# Mutations in a nanobody designed against thiamine diphosphokinase

The target is thiamine diphosphokinase from Chloroflexota.

Target sequence: MDCLIFANGELYDGEAVQTAIRRHQAAPTESRLVICADGGLRHALEVQVTPDLIIGDMDSVDFSNLETEKRAGAEIRVYPSAKEETDLELCLLAAAEHNCQQITILGAVGGRLDQTLSNIYLLALPVLKGREVRLVSGRETSWLAFPGESLIKGAPGDTISLIPLASSVVGILTEGLHYPLRGETLHVGPARGVSNVLDVSEARLWFGSGLLLIVHTLGRA

Starting nanobody, numbered sequentially along the chain: EVQLVESGGGVVQPGRSLRLSCAASGFTLSKHILHWVRQAPGKGLEWIGYIGYSARTEYNPSLKSLVTISRDDSTNTLYLQMNSLRAEDTAIYYCAKASIFIPGEVRLENLGYWGKGTLVTVSS

Predicted complex (target, then binder):
């Protein structure tokens, strides 16, 4: 199952967003799922994507749009506003319940800084382990890499930022990046891994411990 | 267009089993929560149970030992298996698609799409 999620932040449309939508829509209808987090419905409508699920307390959703999607067969999943989980977190849990192995999140970056940071940390939800989960905004795609080998696919000249998340990334070794890392530690704080560049169409990296946020920008940032 | 069509109803003797079918069209059944509901003559609607996204089921506690809900995703079809039928199980049986879901609650007014029903008569 391939899942597309529209979060309630800002949708910065762009080449990465359009490519992600086209890739999702290339899957058979029965093998793809669209979920909107509350007011994220507005983003789905803006890019003309029909939701299957709309999840949240419905306090920031236009009632007329909600009724239209209900009549088209969308399911409204209502949670109380005094809940522990964010609406995006609930969407990610629902995607896991549908056995989604590929999850793309749109509208999660921008606006409030605290929400953007929270959305990035949601990539570390335990239920998502082993799934391909990506945040996409404008020309940017972001995901978490875990210890071991990771591949970065793109075009020569693309910007790649390597950002330790929560703890230092130990023993990082790269191939195909313009500024190679040769088994050192990326520490939390210093910007050592930011604004690297793809030299080839497929770079490789390996590290021994930590969590690494990878940000891939189409072309030069 | 969302459509639900029940079948498999009829006259059956007490103690027998019966399987009802619900053919779904206009949506992918496995993406949504589907319910079975019945209405005995002169009575209100009684919720039987539902099947969720991962094929997990929840049942009305009073019926839990008598019914099984399943689905076939390849035919987009929902099933209700009923065992050890009694005269009091005589009812019109409906399948329904939720338009609104509230975790921990079953509210029949939140079922936005209903089939026309299939009559089951348990009679000797």
């Amino acid at each position: 199952m391939d899942c597309l999620i529209f979060a309630n932040g800002e949708l910065y449309d762009g080449e990465a967003v359009q490519t992600a939508i086209r890739r999702h829509q290339a899957a058979p209808t029965e093998s793809r799922l669209v979920i909107c987090a509350d007011g994220g419905l507005r983003h789905a409508l803006e890019v003309q994507v029909t939701p299957d699920l709309i999840i949240g307390d419905m306090d920031s959703v236009d009632f007329s749009n909600l009724e239209t999607e209900k009549r088209a067969g969308a399911e409204i999943r209502v949670y109380p506003s005094a809940k522990e989980e964010t609406d995006l977190e609930l969407c990610l849990l629902a995607a896991a319940e549908h056995n989604c192995q590929q999850i793309t999140i749109l509208g999660a970056v921008g606006g409030r800084l605290d929400q953007t940071l929270s959305n990035i940390y949601l990539l570390a939800l335990p239920v998502l382990k082993g799934r391909e989960v990506r945040l996409v905004s404008g020309r940017e795609t972001s995901w978490l890499a875990f210890p071991g080998e990771s591949l970065i696919k793109g075009a020569p000249g693309d910007t790649i930022s390597l950002i330790p998340l929560a703890s230092s990334v130990v023993g990082i070794l790269t191939e195909g990046l313009h500024y190679p890392l040769r088994g050192e530690t990326l520490h939390v704080g210093p910007a050592r891994g930011v604004s690297n560049v793809l030299d080839v169409s497929e770079a490789r990296l390996w590290f021994g411990s930590g969590l690494l946020l990878i940000v891939h920008t189409l072309g030069r940032a | 267009e969302v459509q639900l069509v029940e079948s498999g109803g009829g006259v059956v003797q007490p103690g027998r089993s019966l399987r009802l079918s619900c053919a779904a069209s206009g949506f992918t059944l496995s993406k949504h929560i589907l319910h079975w509901v019945r209405q005995a003559p002169g009575k209100g609607l009684e919720w039987i149970g539902y099947i969720g996204y991962s094929a997990r089921t929840e049942y009305n506690p009073s019926l839990k030992s008598l019914v099984t809900i399943s689905r076939d995703d390849s035919t987009n079809t929902l099933y209700l298996q009923m065992n050890s039928l009694r005269a009091e199980d005589t009812a019109i049986y409906y399948c329904a698609k939720a338009s609104i879901f509230i975790p921990g609650e079953v509210r029949l007014e939140n079922l936005g799409y209903w089939g026309k029903g299939t009559l089951v008569t348990v009679s000797s």

Every structure and effect on binding here comes from computational prediction, and none is measured.

## I to V at position 102

This variant's predicted affinity for the target is about the same as the starting design's. Binder I102, in the CDR3 loop, only grazes target V78, and the slightly smaller valine does likewise. There seems to be little contact to lose, and I102 stays.

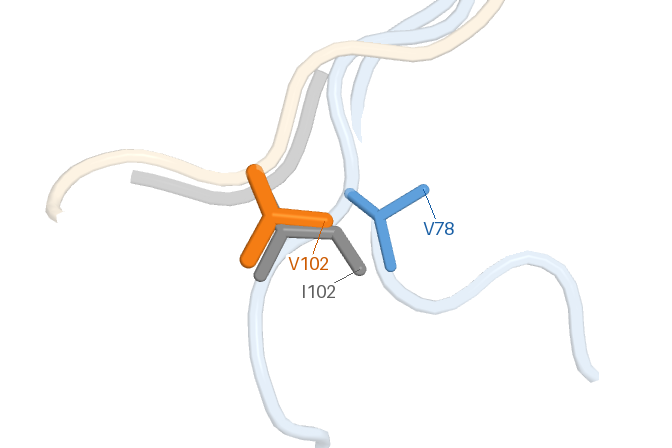
I to V at position 102 near target V78, with the old side chain gray, the new one orange and the target blue. The close-ups each come from a single predicted structure, whose polar contacts are dashed; the text goes by what most predictions agree on, which may be fewer bonds.

## H to K at position 32

Basically, H to K at position 32 pushes predicted binding downward. The histidine, in CDR1, rests against target D52. Lysine might seem a natural partner for that aspartate, but the variant cannot be placed reliably on the target. A nearby opposite charge is apparently not enough, and the mutation is dropped.

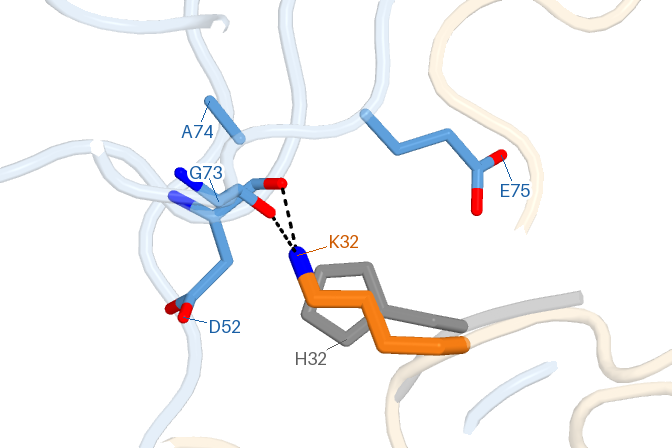
H to K at position 32, with target D52, G73, A74 and E75.

## K to L at position 31

Put simply, K to L at position 31 is predicted to make this binder stick less tightly. Binder K31 forms a salt bridge with target D52, hydrogen-bonds to the backbone of target T29 and R32, and lies against target L33. The leucine variant has no dependable pose, plausibly because a hydrocarbon side chain cannot supply those polar contacts. K31 stays.

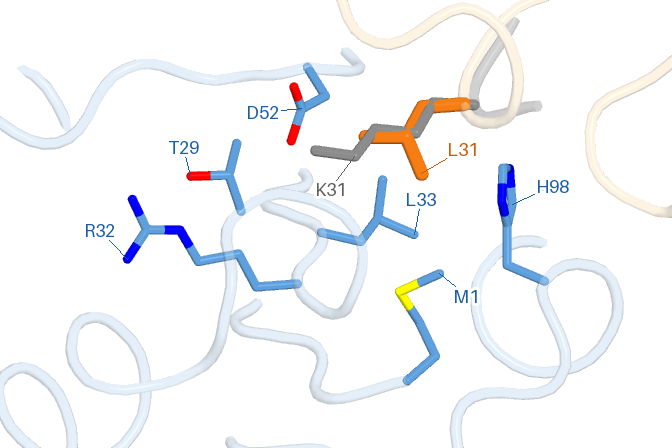
K to L at position 31, with target T29, R32, L33, D52 and H98.

## P to K at position 103

After P to K at position 103, the computed affinity is lower. The CDR3 proline sits against target Y79, while the lysine variant's placement is uncertain. Proline restricts the backbone and pairs well with aromatic rings, so a flexible lysine may cost both loop shape and packing. P103 is kept.

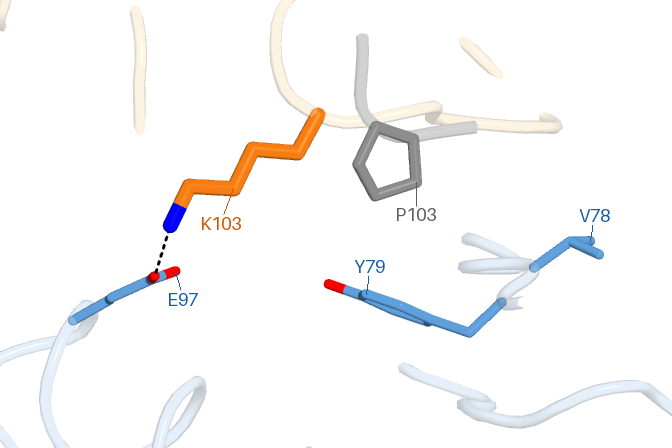
P to K at position 103, with target V78, Y79 and E97.

## S to D at position 99

Here's what S to D at position 99 does to this binder: it leaves predicted affinity essentially unchanged. Binder S99 pairs backbone to backbone with I76 in a target strand. Aspartate preserves that hydrogen bond and adds contact with target K70, without evident benefit. The serine stays.

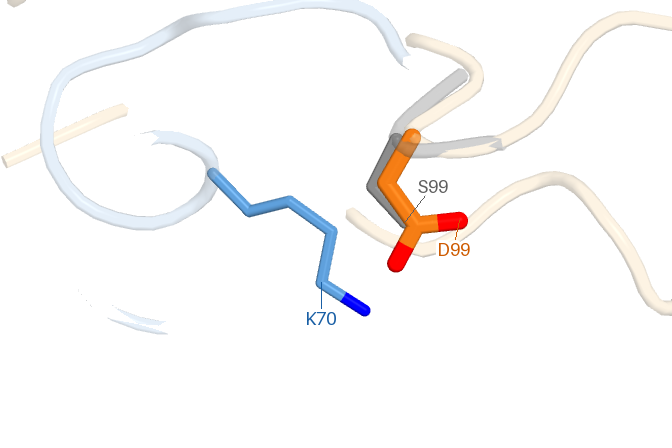
S to D at position 99, with target K70.

## S to N at position 99

This variant's predicted affinity for the target decreases. Asparagine could in principle keep serine's backbone bond to target I76, yet no trustworthy pose emerges. The contacts do not explain why it fares worse than the similarly sized aspartate. The starting design remains the best design so far.

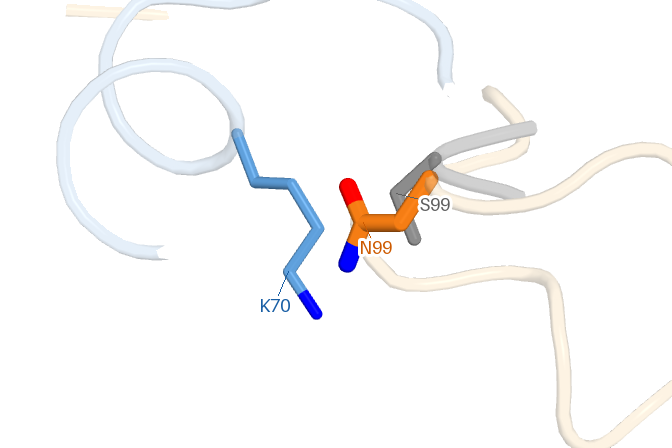
S to N at position 99, with target K70.

## H to F at position 32

H to F at position 32 pushes predicted binding sharply upward. Where histidine meets only target D52, phenylalanine also reaches target L53 and E75. Elsewhere, binder S99 gains contact with target K70. The larger, less polar ring probably fits better against the leucine and the carbon portions of the acidic side chains. This variant becomes the best design so far.

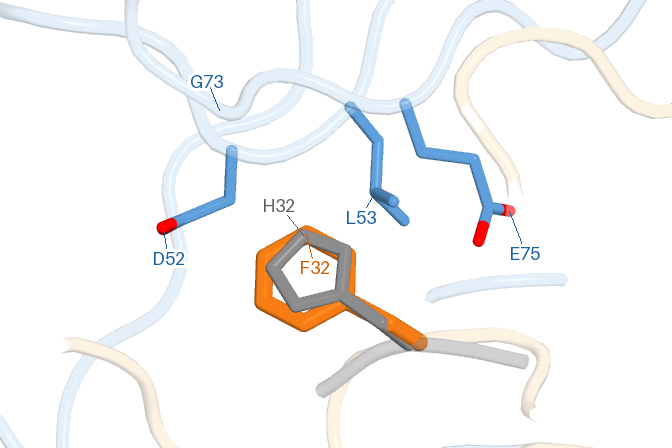
H to F at position 32, with target D52, L53, G73 and E75.

## Y to F at position 53

Put simply, Y to F at position 53 loosens the binder's predicted hold. In the best design so far, this CDR2 tyrosine hydrogen-bonds to target E75 and R77 and also lies against target E97 and H98. Phenylalanine still touches R77, E97 and H98 but has no hydroxyl for the bonds. The ring seems less useful without them, so Y53 is retained.

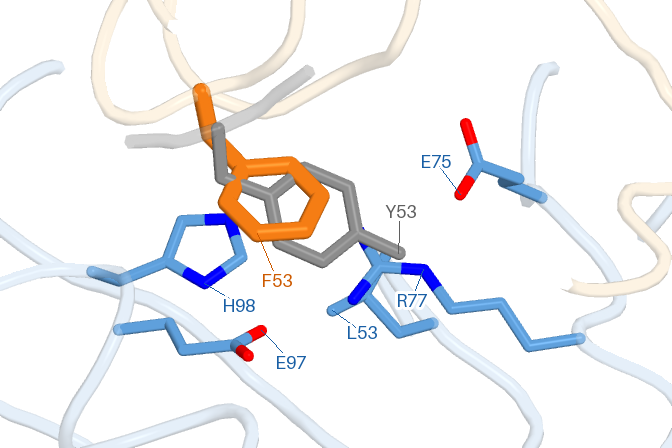
Y to F at position 53, with target E75, R77, E97 and H98.

## F to L at position 101

After F to L at position 101, the modelled affinity is much lower. Binder F101 leans on target R77 while its backbone pairs with target I76 and V78. Leucine keeps these contacts and also touches target E75, but binder I33 loses its backbone hydrogen bond and packing with that glutamate. The flat ring may therefore help seat neighboring parts of the interface. F101 stays.

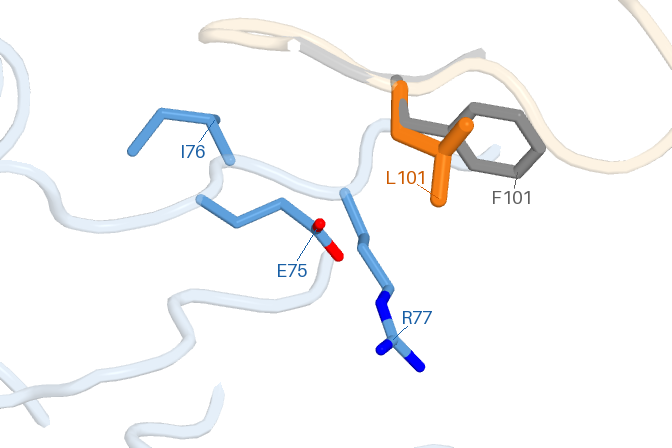
F to L at position 101, with target E75, I76 and R77.

## T to V at position 28

Here's what T to V at position 28 does: it keeps computed affinity about level. Both residues rest against E30 in a target loop. Valine has nearly threonine's shape, with a methyl replacing the hydroxyl, which suggests the hydroxyl contributes little. The mutation is not carried forward.

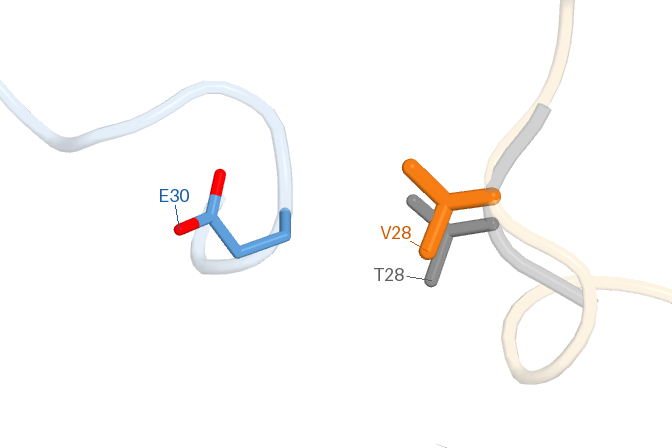
T to V at position 28, with target E30.

## A to G at position 98

This variant's expected affinity for the target falls. Alanine and glycine both make only marginal contact with target E75, but with glycine, binder I100 no longer sits against target I76. The effect is probably indirect, with glycine's extra backbone freedom unsettling CDR3. A98 is kept.

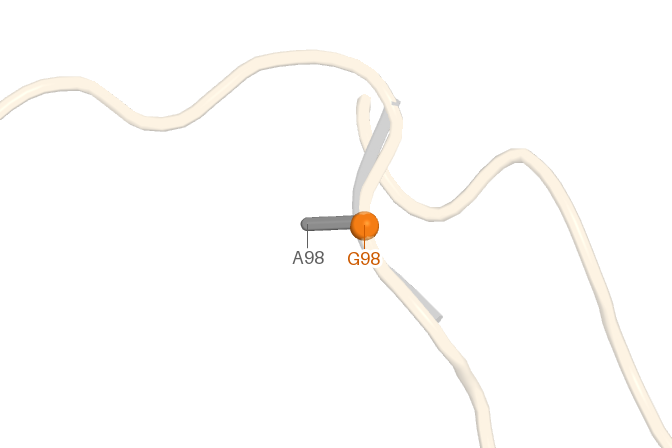
A to G at position 98, with no target residue near enough to draw.

## F to V at position 32

Basically, F to V at position 32 drives predicted binding steeply downward. Phenylalanine spans target D52, L53 and E75, whereas the valine variant has no reliable placement. Valine is hydrophobic too, but likely too short to cover the same surface. F32 stays.

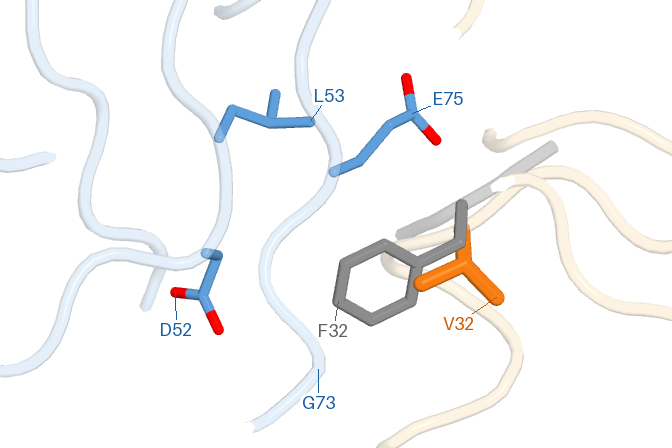
F to V at position 32, with target D52, L53, G73 and E75.

## I to T at position 33

Put simply, I to T at position 33 is predicted to make this binder stick more tightly. Isoleucine touches target E75 and bonds to it through the binder backbone. Threonine keeps the backbone bond and adds side-chain hydrogen bonds to target E75 and R77, although binder Y53 gives up its bond to E75. A small hydroxyl-bearing residue seems to suit this charged strand better than a hydrocarbon. T33 joins F32 in the best design so far.

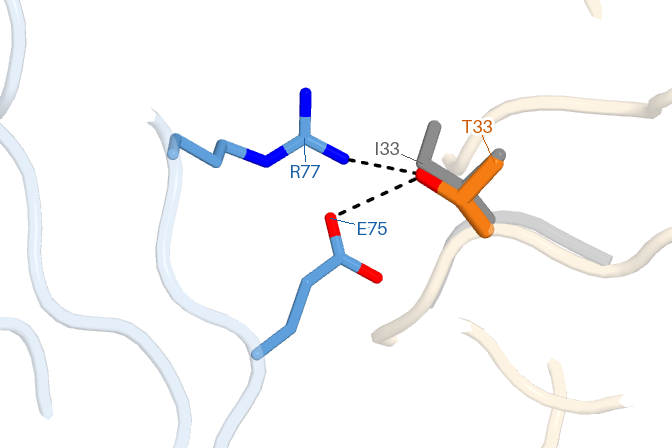
I to T at position 33, with target E75 and R77.

## K to S at position 31

After K to S at position 31, the predicted affinity is far lower. Serine retains only the bond from its backbone to target H98, losing lysine's contacts with target T29, R32, L33 and D52. Binder T33 also loses its bond to target R77, while binder Y53 gains one to target E97. Together with the leucine variant, this suggests the position needs both reach and positive charge. K31 stays.

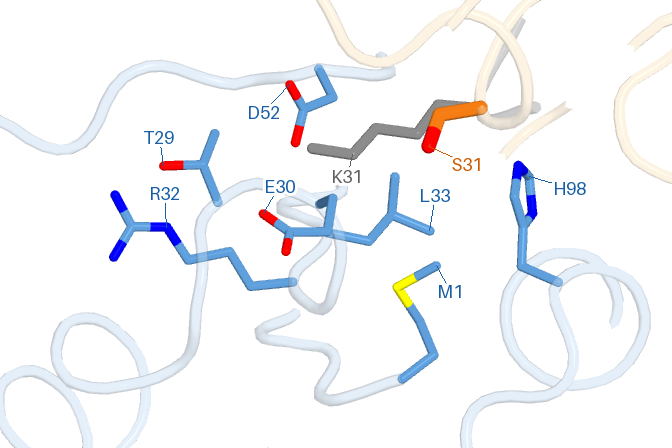
K to S at position 31, with target T29, R32, L33, D52 and H98.

## K to L at position 97

Here's what K to L at position 97 does to this binder: it greatly lowers predicted affinity. Binder K97, at the base of CDR3, donates a hydrogen bond to the backbone of target G73. Leucine's side chain cannot do so, which may explain the drop, though its pose is too uncertain to confirm this. K97 is kept.

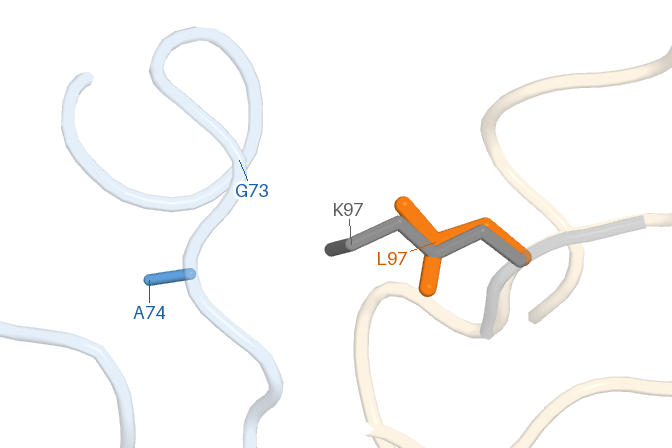
K to L at position 97, laid onto the earlier design's pose, with target G73 and A74.

## F to W at position 32

This variant's computed affinity for the target decreases steeply. Tryptophan keeps contact with target D52 and E75 but trades target L53 for G73 and A74. Binder T33 also loses its hydrogen bond to target R77. The double ring appears too bulky to sit where phenylalanine does, so F32 remains.

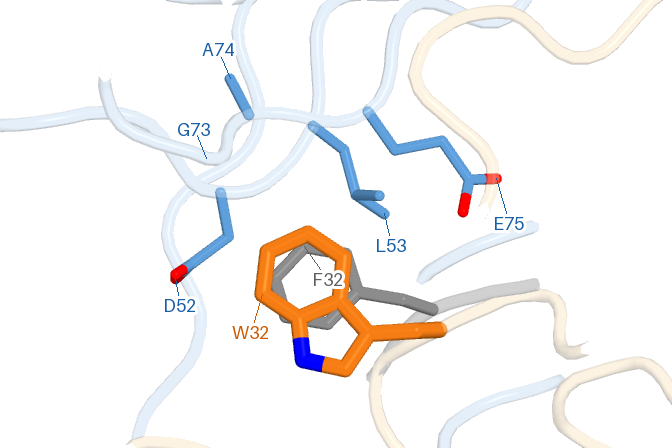
F to W at position 32, with target D52, L53, G73, A74 and E75.

## Y to A at position 53

Basically, Y to A at position 53 pushes predicted binding upward. With binder T33 present, the tyrosine lies against target R77, A94, E97 and H98 without its earlier hydrogen bonds. Alanine still touches E97 and H98, and binder S54 gains a hydrogen bond to the backbone of target E97. The bonds from binder K31 to target H98 and from binder T33 to target R77 are lost.

One reading is that the ring earns its space only while its hydroxyl is bonded. Phenylalanine keeps the bulk without the bonds, whereas alanine may let CDR2 settle closer. Those variants differ at position 33 too, so the comparison is tentative. A53 is carried forward.

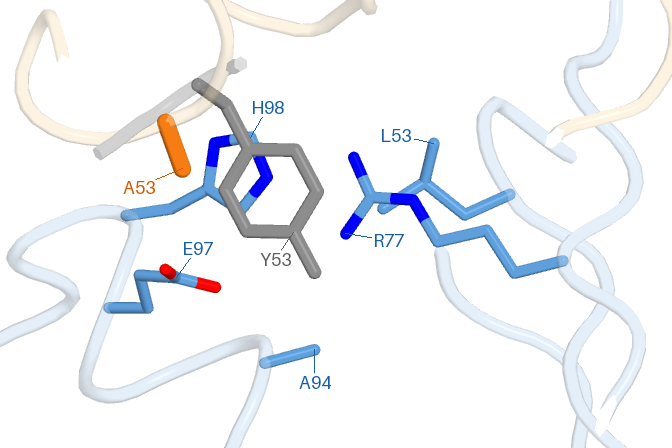
Y to A at position 53, with target R77, A94, E97 and H98.

## What this target wants from a binder

The best design overall carries H to F at position 32, I to T at position 33 and Y to A at position 53. Its predicted binding is far better than the starting design's, and its interface is modelled with confidence.

Final sequence: EVQLVESGGGVVQPGRSLRLSCAASGFTLSKFTLHWVRQAPGKGLEWIGYIGASARTEYNPSLKSLVTISRDDSTNTLYLQMNSLRAEDTAIYYCAKASIFIPGEVRLENLGYWGKGTLVTVSS

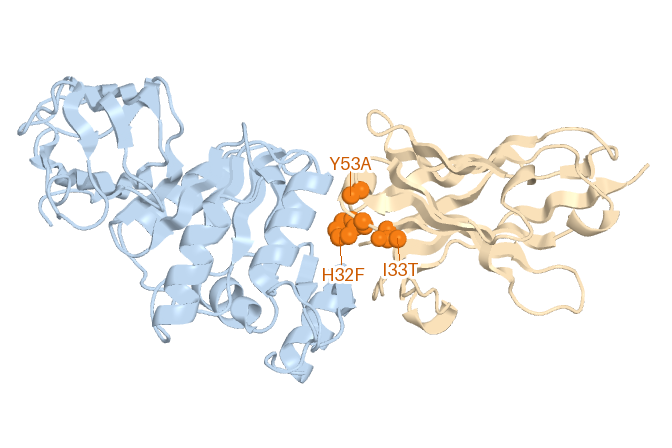
The whole final complex, with the target pale blue, the binder pale orange and the side chains that differ from the start as orange spheres.

In CDR1, the predictions favor a long, positive lysine at position 31 to reach target D52 and the nearby backbone. Position 32 does best with a medium-sized nonpolar ring against target D52, L53 and E75. Position 33 prefers threonine, whose hydroxyl bonds to target E75.

In CDR2, they favor a small alanine at position 53, at least alongside T33. In that arrangement, binder S54 bonds to the backbone of target E97, and binder R56 forms a salt bridge with its side chain.

In CDR3, they favor keeping the backbone pairing of positions 99 and 101 with the target strand at I76 and V78. The preferred binder side chains are an aromatic F101, a K97 that bonds to target G73, and a rigid P103 against target Y79.

Valine at binder position 28 or 102 and aspartate at 99 make little predicted difference. The predictions argue against leucine or serine at 31, lysine, valine or tryptophan at 32, and phenylalanine at 53. They also disfavor leucine at 97 or 101, glycine at 98, asparagine at 99 and lysine at 103.